The surface that this antibody Fv covers on its target, a CDI immunity protein domain-containing protein from Bacillus, is built from glycine-rich strands and the loops and helices around them. It carries many acidic side chains, interspersed with aromatic ones. All structures and binding outcomes described here were computed, and none was measured in an experiment.

Target sequence: MIELINVNDLITPEHLPIKNLLDSSLMCNSFKWVLENVSDGNGCGLDYSGGFTFWSDLDDYDKAFYEEEFTGVEVDYRDSQVVIDYETIYKYFQIAVSNYLKTSPNEKEGVYQLLSKMKEAFGL

Starting Fv: VH: EVQLVESGAEVKKPGSSVKVSCKASGYTFTDSSIHWVRQAPGQGLEWMGGINPENGKTYYAQKFQGRVTITADESTSTAYMELSSLRSEDTAVYYCARTDEEHGFALDVWGQGTTVTVSS VL: QSALTQPASVSGSLGQSVTISCTGTSSNSASLRYLSWYQQHPGKAPNLMIYEDKRASGVSNRFSGSKSGNTASLTISGLQAEDEADYYCSSRGPPNLLVFGGGTKLTVL

Predicted structure:
């Protein structure tokens, strides 16, 4: 039972949704798919768990339910949500990839290229 | 008149791929997102994914991760959905549908459906 | 499987009213956000009937939609034979995930 994010790696308890969402993605064999979408600056949803949302994913109707444009990524898990800045999201994905590679070492080159792509997409 | 017209029925073998087209007319293609929804025989509607033709952003249901690719060609006002590694449970009618801002981004116009049969 | 729950079937007599329910879950992917209703006759594509609490263009005022808490309702008054169809609710989850209910078969007696 590998965790992609340990609770002690969280900068604040309010970021718990990203740990739960990423760990769920591993259990569903979807972590690489999540990494591919987020590295493109595209949101994605995990059924019954939640998802990642970029401001650019929202159409005008969706945007009307927000008080203002957020910077970073909205992370939803069940009843909880939090907006996490790009630099911090990127750090969490670095941790997740490191732990993912413990059981999938043959994917190292591909997932590191996706991390590099994510860094560029986030403007870091 | 706003219309979405899909390509014809397909019969496929397991392990192959299918690509369904959806030609839009009667509106500015980039003003609306196109979504793909399938329906297996006797079953309900199942969302597969969508695309915003204005910026090329795509959205995919987790269930189909890695097997579905949605594209759009603005010059022909046509969206495409390709489903790979076909299985018998992929036998279904495949609909394209558009969102419309005046209808709260609900799916206001649907294609006629494309029957895809996957059998040996 | 769907996070939006609809009854499998409902029935009503000609000229009567019927209500079809759609119940979501918590506030994640099935919270009844951007709720819409679709009618589907056998062998045909679905048609948009209701989006939020508004009727789609050309839809009879016999169809109305409402939402209270985590349950949405489609009410069809003055039932006619052509109302016999399958009805689906749909909502949005993050990010732009569309979810459909399991569908309700309406039988007009």
């Amino acid at each position: 039972m590998i965790e992609l994010i340990n609770v002690n790696d969280l900068i604040t308890p309010e970021h718990l949704p990203i740990k739960n969402l990423l760990d769920s993605s591993l259990m569903c064999n979807s972590f690489k798919w999540v990494l591919e979408n987020v590295s493109d600056g595209n949101g994605c949803g995990l059924d019954y768990s939640g998802g990642f949302t970029f401001w650019s994913d929202l159409d005008d109707y969706d945007k009307a339910f927000y008080e203002e444009e957020f910077t970073g990524v909205e992370v939803d898990y069940r009843d909880s949500q939090v907006v996490i800045d790009y630099e911090t999201i990127y750090k969490y994905f670095q941790i997740a990839v490191s732990n993912y590679l413990k059981t999938s070492p043959n994917e190292k080159e591909g997932v590191y290229q996706l991390l590099s792509k994510m860094k560029e997409a986030f403007g870091l | 008149e706003v219309q979405l017209v899909e390509s014809g029925a397909e019969v496929k073998k397991p392990g192959s791929s299918v690509k369904v087209s959806c030609k839009a007319s009667g509106y500015t293609f980039t003003d609306s997102s196109i979504h793909w929804v399938r329906q297996a025989p006797g079953q309900g509607l199942e969302w597969m994914g969508g695309i915003n033709p204005e910026n090329g952003k795509t959205y995919y249901a987790q269930k189909f991760q890695g097997r579905v690719t949605i594209t759009a060609d603005e010059s022909t006002s046509t969206a495409y959905m390709e489903l790979s590694s076909l299985r018998s449970e992929d036998t279904a009618v495949y609909y394209c549908a558009r969102t419309d801002e005046e209808h709260g981004f609900a799916l206001d116009v649907w294609g006629q459906g494309t029957t895809v049969t996957v059998s040996s | 499987q769907s996070a939006l729950t609809q009854p499998a079937s409902v029935s009503g007599s000609l000229g009567q009213s019927v209500t079809i329910s759609c119940t979501g879950t918590s506030s994640n992917s099935a919270s009844l956000r951007y709720l819409s209703w679709y009618q589907q006759h056998p062998g045909k594509a679905p048609n948009l009937m209701i989006y939020e609490d508004k009727r789609a263009s050309g839809v009879s005022n016999r169809f109305s939609g409402s939402k209270s808490g985590n349950t949405a309702s489609l009410t069809i008054s003055g039932l006619q034979a052509e109302d016999e169809a399958d009805y689906y609710c749909s909502s949005r989850g993050p990010p732009n995930l569309l979810v459909f209910g399991g569908g309700t078969k309406l039988t007009v007696l």

Binder residues carry the prefix H: or L: for the heavy or light chain, and residues without a prefix belong to the target. Numbering runs sequentially along each chain and follows no antibody scheme.

In the starting model, H:Lys57 of CDR-H2 formed a salt bridge with Asp57, while the framework residues H:Gln62 and H:Gln65 met Ser30 and Trp33. H:Phe105 and L:Tyr34 lay against Tyr61. From CDR-L3, L:Arg92 paired with Asp59 and Asp62, and L:Pro95 rested on the strands at Cys44 and Thr53. Each design was made from, and compared with, the best one so far, called the incumbent.

Design 1 carried L:L32G, and its predicted binding was stronger than that of the start. Neither leucine nor glycine at this CDR-L1 position kept any steady contact with the target. Elsewhere, H:Gln62 settled against Ser30, H:Phe105 left Asp60, and H:Glu101 no longer sat close to the like charge of Asp60. Glycine may have let the loop relax, but the local contacts do not explain the gain. This design became the incumbent.

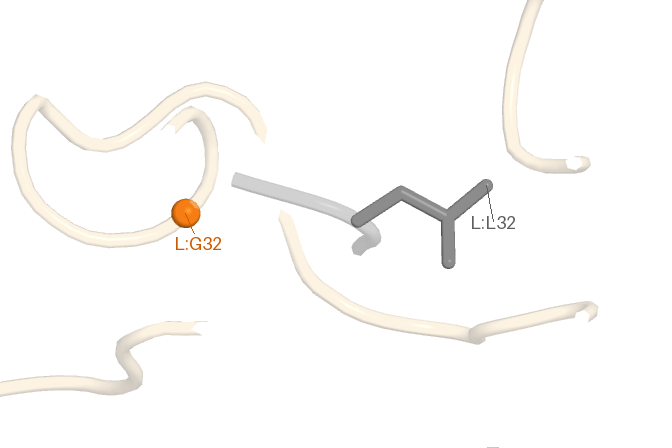
The L:L32G site, with the old binder laid onto the new pose, shows the old side chain in gray and the new in orange; target residues, blue in close-ups, are too distant to be drawn here. Only one of the repeated predictions is pictured each time, with dashes for its possible hydrogen bonds; the text goes by what most predictions agree on, which may be fewer bonds.

Design 2, L:A30L + L:Y34F + L:P94R, weakened predicted binding. In CDR-L3, L:Pro94 had lain against Gly50 and Asp76, whereas arginine reached to Tyr66 for a hydrogen bond and to Glu74 for a salt bridge. L:Phe34 stayed on Tyr61 but lacked the hydroxyl that had bonded to Asp62, and position L:30 remained off the target. The new polar contacts apparently did not repay what was lost, although no single edit can be blamed. The incumbent was retained.

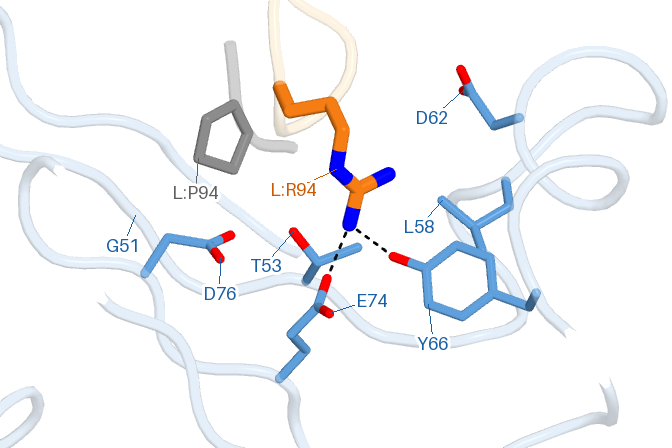
L:P94R is shown among target residues including Gly51, Thr53, Tyr66, Glu74 and Asp76.

With L:P95G + L:N96G + L:L98I, all in CDR-L3, design 3 was predicted to bind more strongly. L:Pro95 had touched Gly43, Cys44, Thr53 and Asp57; the glycine instead made a hydrogen bond from its backbone to Thr53. L:Gly96 gave up the asparagine's bond to the Asp57 backbone, and L:98 had no lasting contact in either form. L:Pro94 now also lay on Gly51, while L:Tyr34 lost its bond to Asp62.

Glycine has a backbone NH that proline lacks, and it permits turns that could bring a loop closer to the strands. That is a plausible source of the gain, though the edits were not separated. All three passed into the new incumbent.

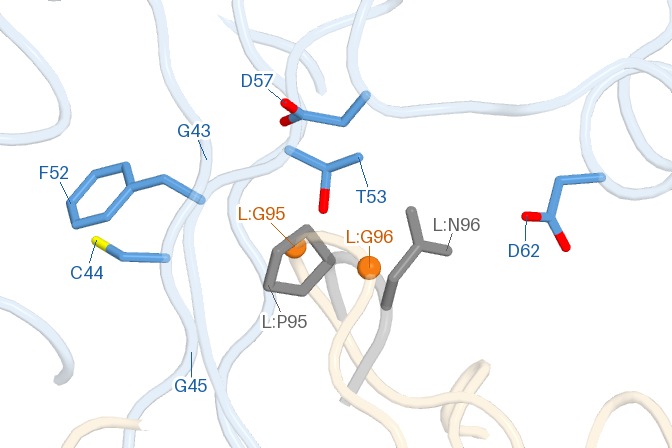
L:P95G + L:N96G appear with Gly43, Cys44, Gly45, Phe52, Thr53, Asp57 and Asp62 of the target.

The single edit L:P94H gave design 4 weaker predicted binding. Histidine kept the contacts with Gly51 and Asp76 and added a hydrogen bond to Asp76, but it no longer touched Gly50. Proline's compact ring, or the restraint it places on the loop, seems to have been worth more than the added bond. Design 3 remained the incumbent.

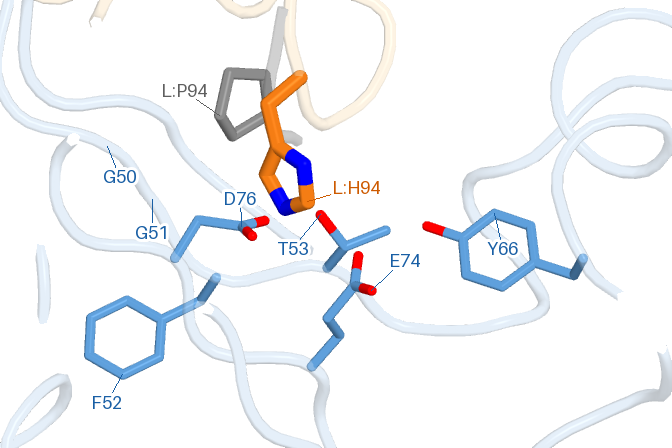
The view of L:P94H includes the target's Gly50, Gly51, Thr53 and Asp76.

Design 5 combined L:R33K + L:Y34F + L:R92S, and predicted binding became much weaker. Serine at L:92 lost the arginine's salt bridge to Asp62 and found no other partner. L:Lys33 only grazed Phe65 and Tyr66, where arginine had rested against Phe65, while L:Phe34 kept the aromatic contacts with Tyr61 and Phe65. The whole pose also shifted. Removing a positive charge from beside an acidic helix is a likely cause, but it was not tested alone. None of these edits was kept.

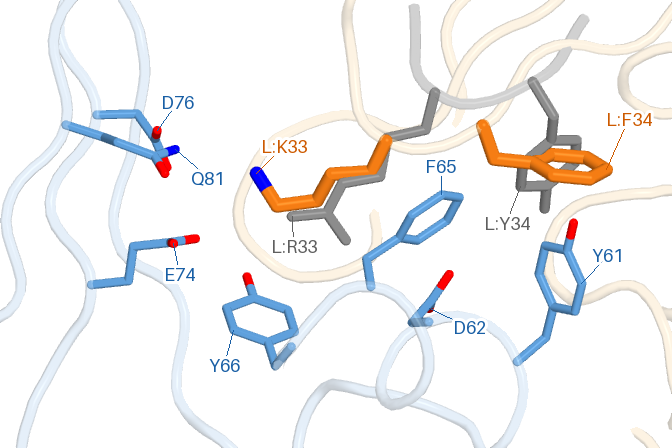
L:Y34F + L:R33K are drawn near target residues including Tyr61, Asp62, Phe65 and Tyr66.

In design 6, H:N55E + H:E102D + L:L97R left predicted binding about the same. L:Leu97 of CDR-L3 had made no steady contact, whereas arginine lay against Gly45 and formed a salt bridge with Asp47. H:55 stayed clear of the target, and shortening H:102 removed only a faint touch on Tyr61. An exposed salt bridge often does little more than repay the cost of stripping water from its charges, which may have been the case here. The incumbent did not change.

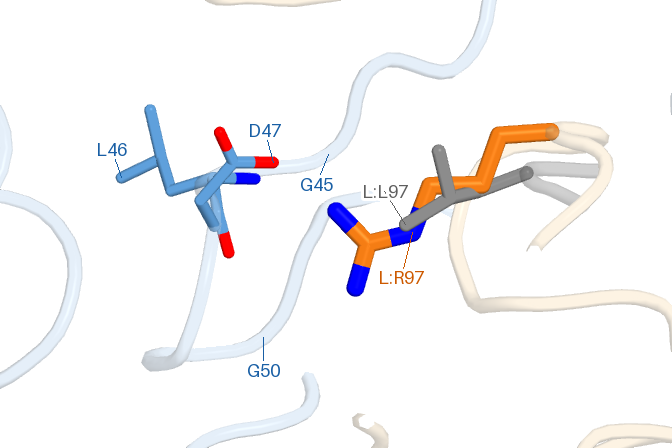
L:L97R is seen beside the target's Gly45, Leu46, Asp47 and Gly50.

Design 7 introduced H:F105L + L:Y34T + L:L97Q and had stronger predicted binding. Unlike the leucine before it, L:Gln97 fitted against Gly45 and Tyr48 and hydrogen-bonded to the backbone of Gly50. An amide suits such a surface, because glycines leave their main chain accessible. In CDR-H3, H:Leu105 met Asp59 and Tyr61, where phenylalanine had been touching Asp62. L:Thr34 surrendered the tyrosine's packing with Tyr61 and Phe65, keeping only a light touch on Tyr61.

Other parts of CDR-L1 gained contacts: the L:Ser26 backbone bonded to Asp79, L:Ser27 bonded to the Arg78 backbone, and L:Arg33 formed a salt bridge with Glu74. The credit belongs to the edits as a group, and this design became the incumbent.

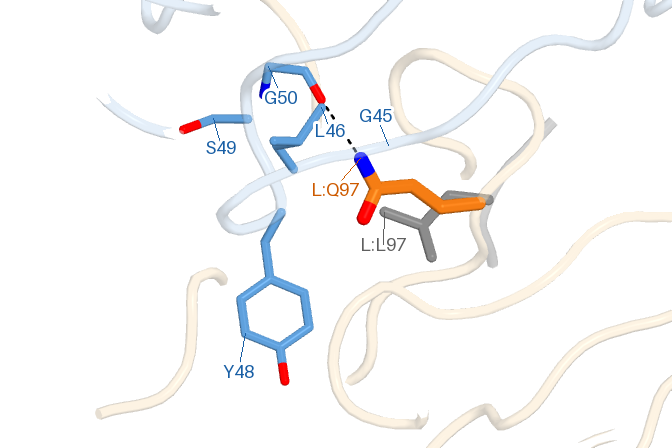
L:L97Q is shown with Gly45, Leu46, Tyr48, Ser49 and Gly50 of the target.

For design 8, H:E101Q + H:L105F + L:Q97L, predicted binding was weaker. H:Gln101 removed a negative charge from near Asp60, which would ordinarily be expected to help. However, L:Leu97 held only Gly45, losing Tyr48 and the bond to Gly50, and H:Phe105 held Asp59 without Tyr61. These losses probably outweighed any relief of repulsion, and the edits were dropped.

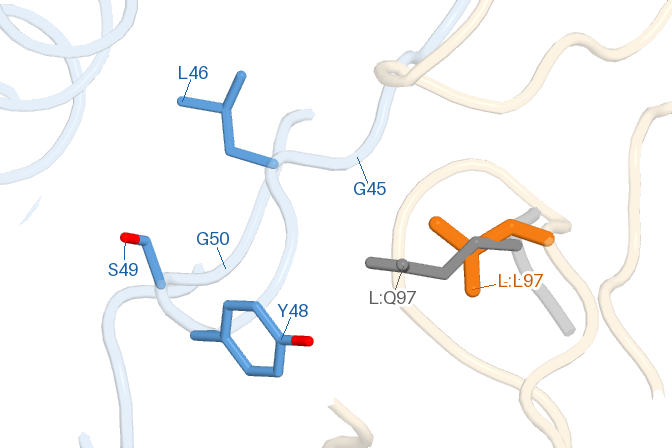
The L:Q97L site is drawn with the target's Gly45, Leu46, Tyr48, Ser49 and Gly50.

Design 9 carried L:P94R alone and was predicted to bind far more weakly. Arginine formed a salt bridge with Asp76 but abandoned the proline's contacts along Ser49, Gly50 and Gly51. The bond from L:Gln97 to Gly50 also disappeared, as did the L:Ser26 backbone bond to Asp79 and the pairing of L:Arg33 with Glu74. This spread of losses suggests that proline helped to position its neighbours, a role that a complementary charge could not fill. The incumbent stood.

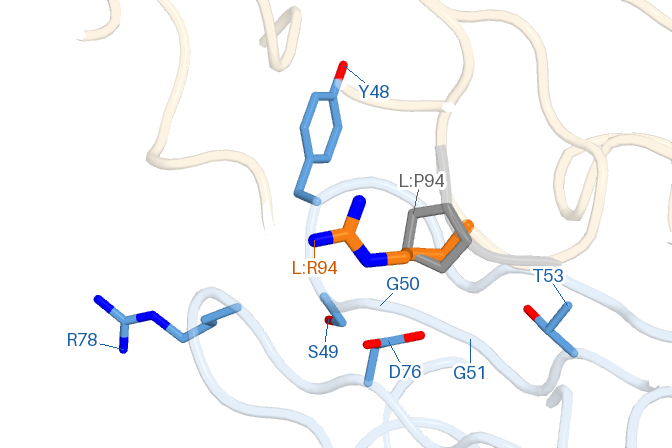
L:P94R appears among target residues including Ser49, Gly50, Gly51, Asp76 and Arg78.

The edits of design 10, L:S26Q + L:G95F + L:V99W, made no appreciable difference to predicted binding. L:Phe95 preserved the backbone bond to Thr53 and spread over Gly43, Cys44, Gly45 and Asp57. L:Trp99 touched Asp47 in addition to the valine's partner, Tyr48. Against this, L:Gln26 lost the serine's hydrogen bonds to Asp79, and H:Gln62 lost its bond to the Asp47 backbone. Gains and losses may have cancelled, so a large residue at L:95 was tolerable at least in this company. Design 7 stayed the incumbent.

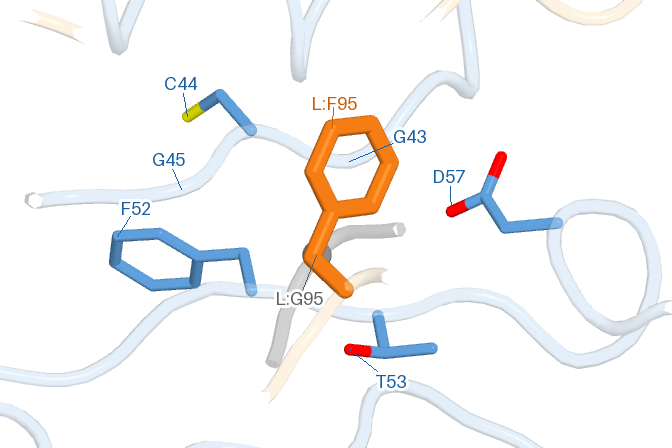
L:G95F is pictured with the target's Gly43, Cys44, Gly45, Phe52, Thr53 and Asp57.

L:Q97F, the only edit in design 11, made predicted binding much weaker. The ring lay over Gly43, Cys44 and Gly45, leaving Tyr48 behind, and it had no polar group to offer the Gly50 backbone. Because the edit was isolated, it supports the inference that glutamine's placement and hydrogen bond mattered more than hydrophobic bulk. Glutamine was kept.

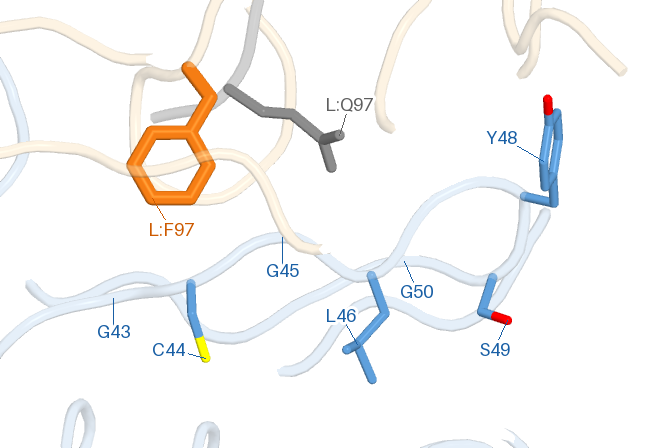
The view of L:Q97F includes Gly43, Cys44, Gly45, Tyr48 and Gly50 of the target.

Design 12, with L:G95L, showed far weaker predicted binding. Glycine had bonded through its backbone to Thr53, but the leucine variant could not be placed reliably on the target, so there are no new contacts from which to explain the result. The edit was not carried forward.

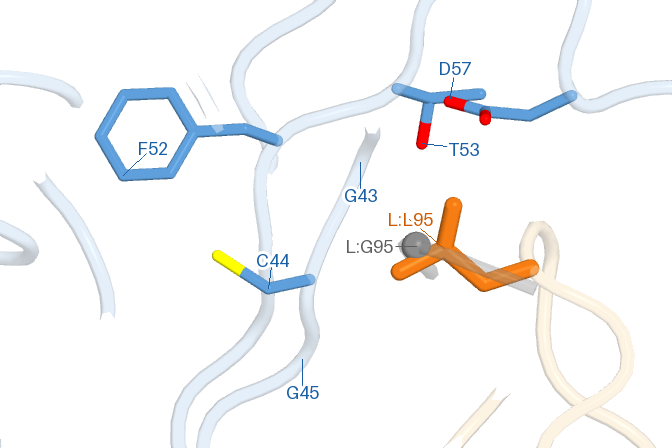
L:G95L is drawn with target residues Gly43, Cys44, Gly45, Phe52, Thr53 and Asp57.

When design 13 introduced L:G95T, predicted binding weakened sharply. Threonine touched Cys44, Gly51 and Phe52 and bonded to the Gly45 backbone, but the bond to Thr53 was gone. L:Pro94 slipped off Gly50, and CDR-L1 lost its backbone bond to Asp79 and its salt bridge with Glu74. Size alone is a poor explanation, since phenylalanine had been tolerated. Glycine and phenylalanine both kept the Thr53 bond, which points to backbone placement as the likelier requirement. The incumbent kept its glycine.

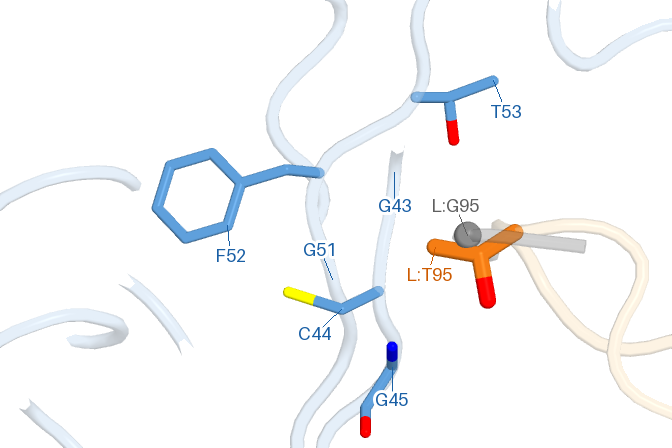
L:G95T is shown beside the target's Gly43, Cys44, Gly45, Gly51, Phe52 and Thr53.

Design 14 joined H:E101L + H:L105F + L:Q97F, and its predicted binding was much weaker. L:Phe97 turned toward Trp33, Cys44 and Gly45, giving up Tyr48 and the Gly50 bond. H:Leu101 removed the like charge near Asp60 but scarcely reached that residue, and H:Phe105 kept the leucine's partners. The pose shifted, and L:Ala3 lost Tyr48 while L:Ser26 lost a bond to Asp79. Given its effect alone, L:Q97F could account for much of the decline. The design was set aside.

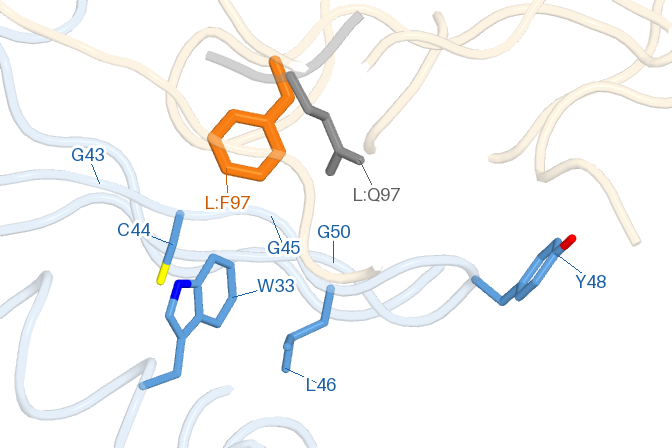
L:Q97F appears with target residues including Trp33, Cys44, Gly45, Tyr48 and Gly50.

With L:N28R + L:G32K + L:P94I, design 15 had weaker predicted binding. Isoleucine kept Gly50, Gly51 and Asp76 but lost Ser49. Neither new positive charge found an acidic partner: L:Arg28 merely brushed Gln81, much as asparagine had brushed Tyr48 and Ser49, and L:Lys32 lost the glycine's faint touch on Phe65. The hydrogen bonds from L:Ser26 and L:Ser27 to Asp79 and Arg78 vanished as well. Edits in either loop could have been responsible, and none was adopted.

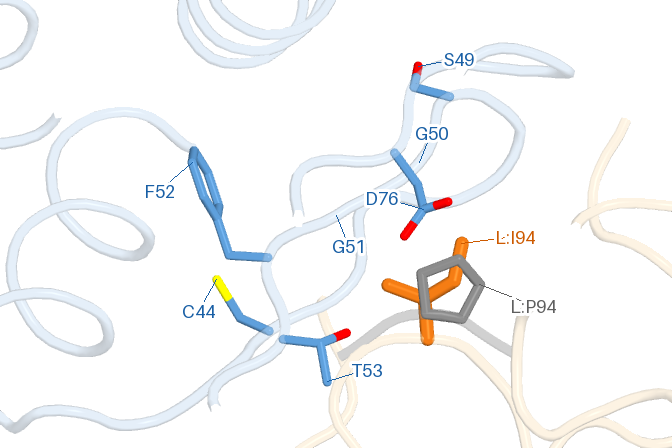
L:P94I is seen among target residues including Ser49, Gly50, Gly51 and Asp76.

The best of the series was design 7, which differed from the start by H:F105L + L:L32G + L:Y34T + L:P95G + L:N96G + L:L97Q + L:L98I. Its predicted binding was much stronger than that of the start, and its interface was modelled with confidence.

Its sequence: VH: EVQLVESGAEVKKPGSSVKVSCKASGYTFTDSSIHWVRQAPGQGLEWMGGINPENGKTYYAQKFQGRVTITADESTSTAYMELSSLRSEDTAVYYCARTDEEHGLALDVWGQGTTVTVSS VL: QSALTQPASVSGSLGQSVTISCTGTSSNSASGRTLSWYQQHPGKAPNLMIYEDKRASGVSNRFSGSKSGNTASLTISGLQAEDEADYYCSSRGPGGQIVFGGGTKLTVL

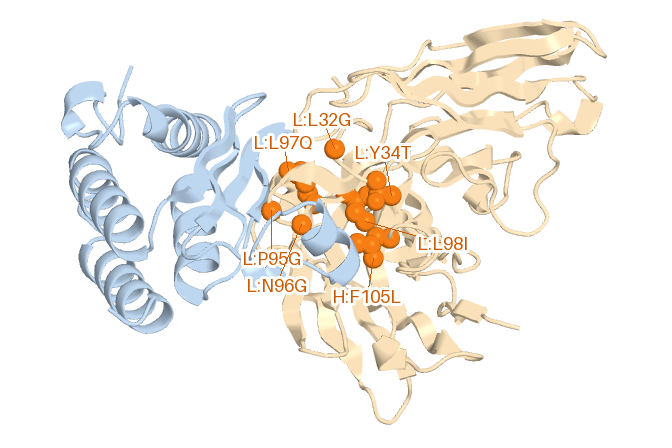
The whole complex is shown with the target in pale blue, the binder in pale orange, and side chains that differ from the start as orange spheres.

Against this target, the predictions favor a CDR-L3 that lies close along the glycine-rich strands. That means proline at L:94 against Ser49 to Gly51 and Asp76, glycine at L:95 with its backbone bonded to Thr53, and glutamine at L:97 reaching Tyr48 and the Gly50 backbone. Single edits support each of these choices.

Around that core, the favored model paired L:Arg92 with Asp62, L:Arg33 with Glu74 and H:Lys57 with Asp57. It placed small polar serines at L:26 and L:27 beside Asp79 and Arg78, leucine at H:105 against Tyr61, and glutamines at H:62 and H:65 against Ser30 and Trp33. These positions were edited only in groups or not at all, so their individual worth is less certain. Glycine was also preferred to leucine at L:32, despite making little contact.

The predictions disfavor arginine or histidine at L:94, leucine or threonine at L:95, phenylalanine at L:97, and probably the loss of L:Arg92. Although the surface is acidic, an added salt bridge did not by itself strengthen predicted binding, and it was a poor exchange for the close fit of the loop.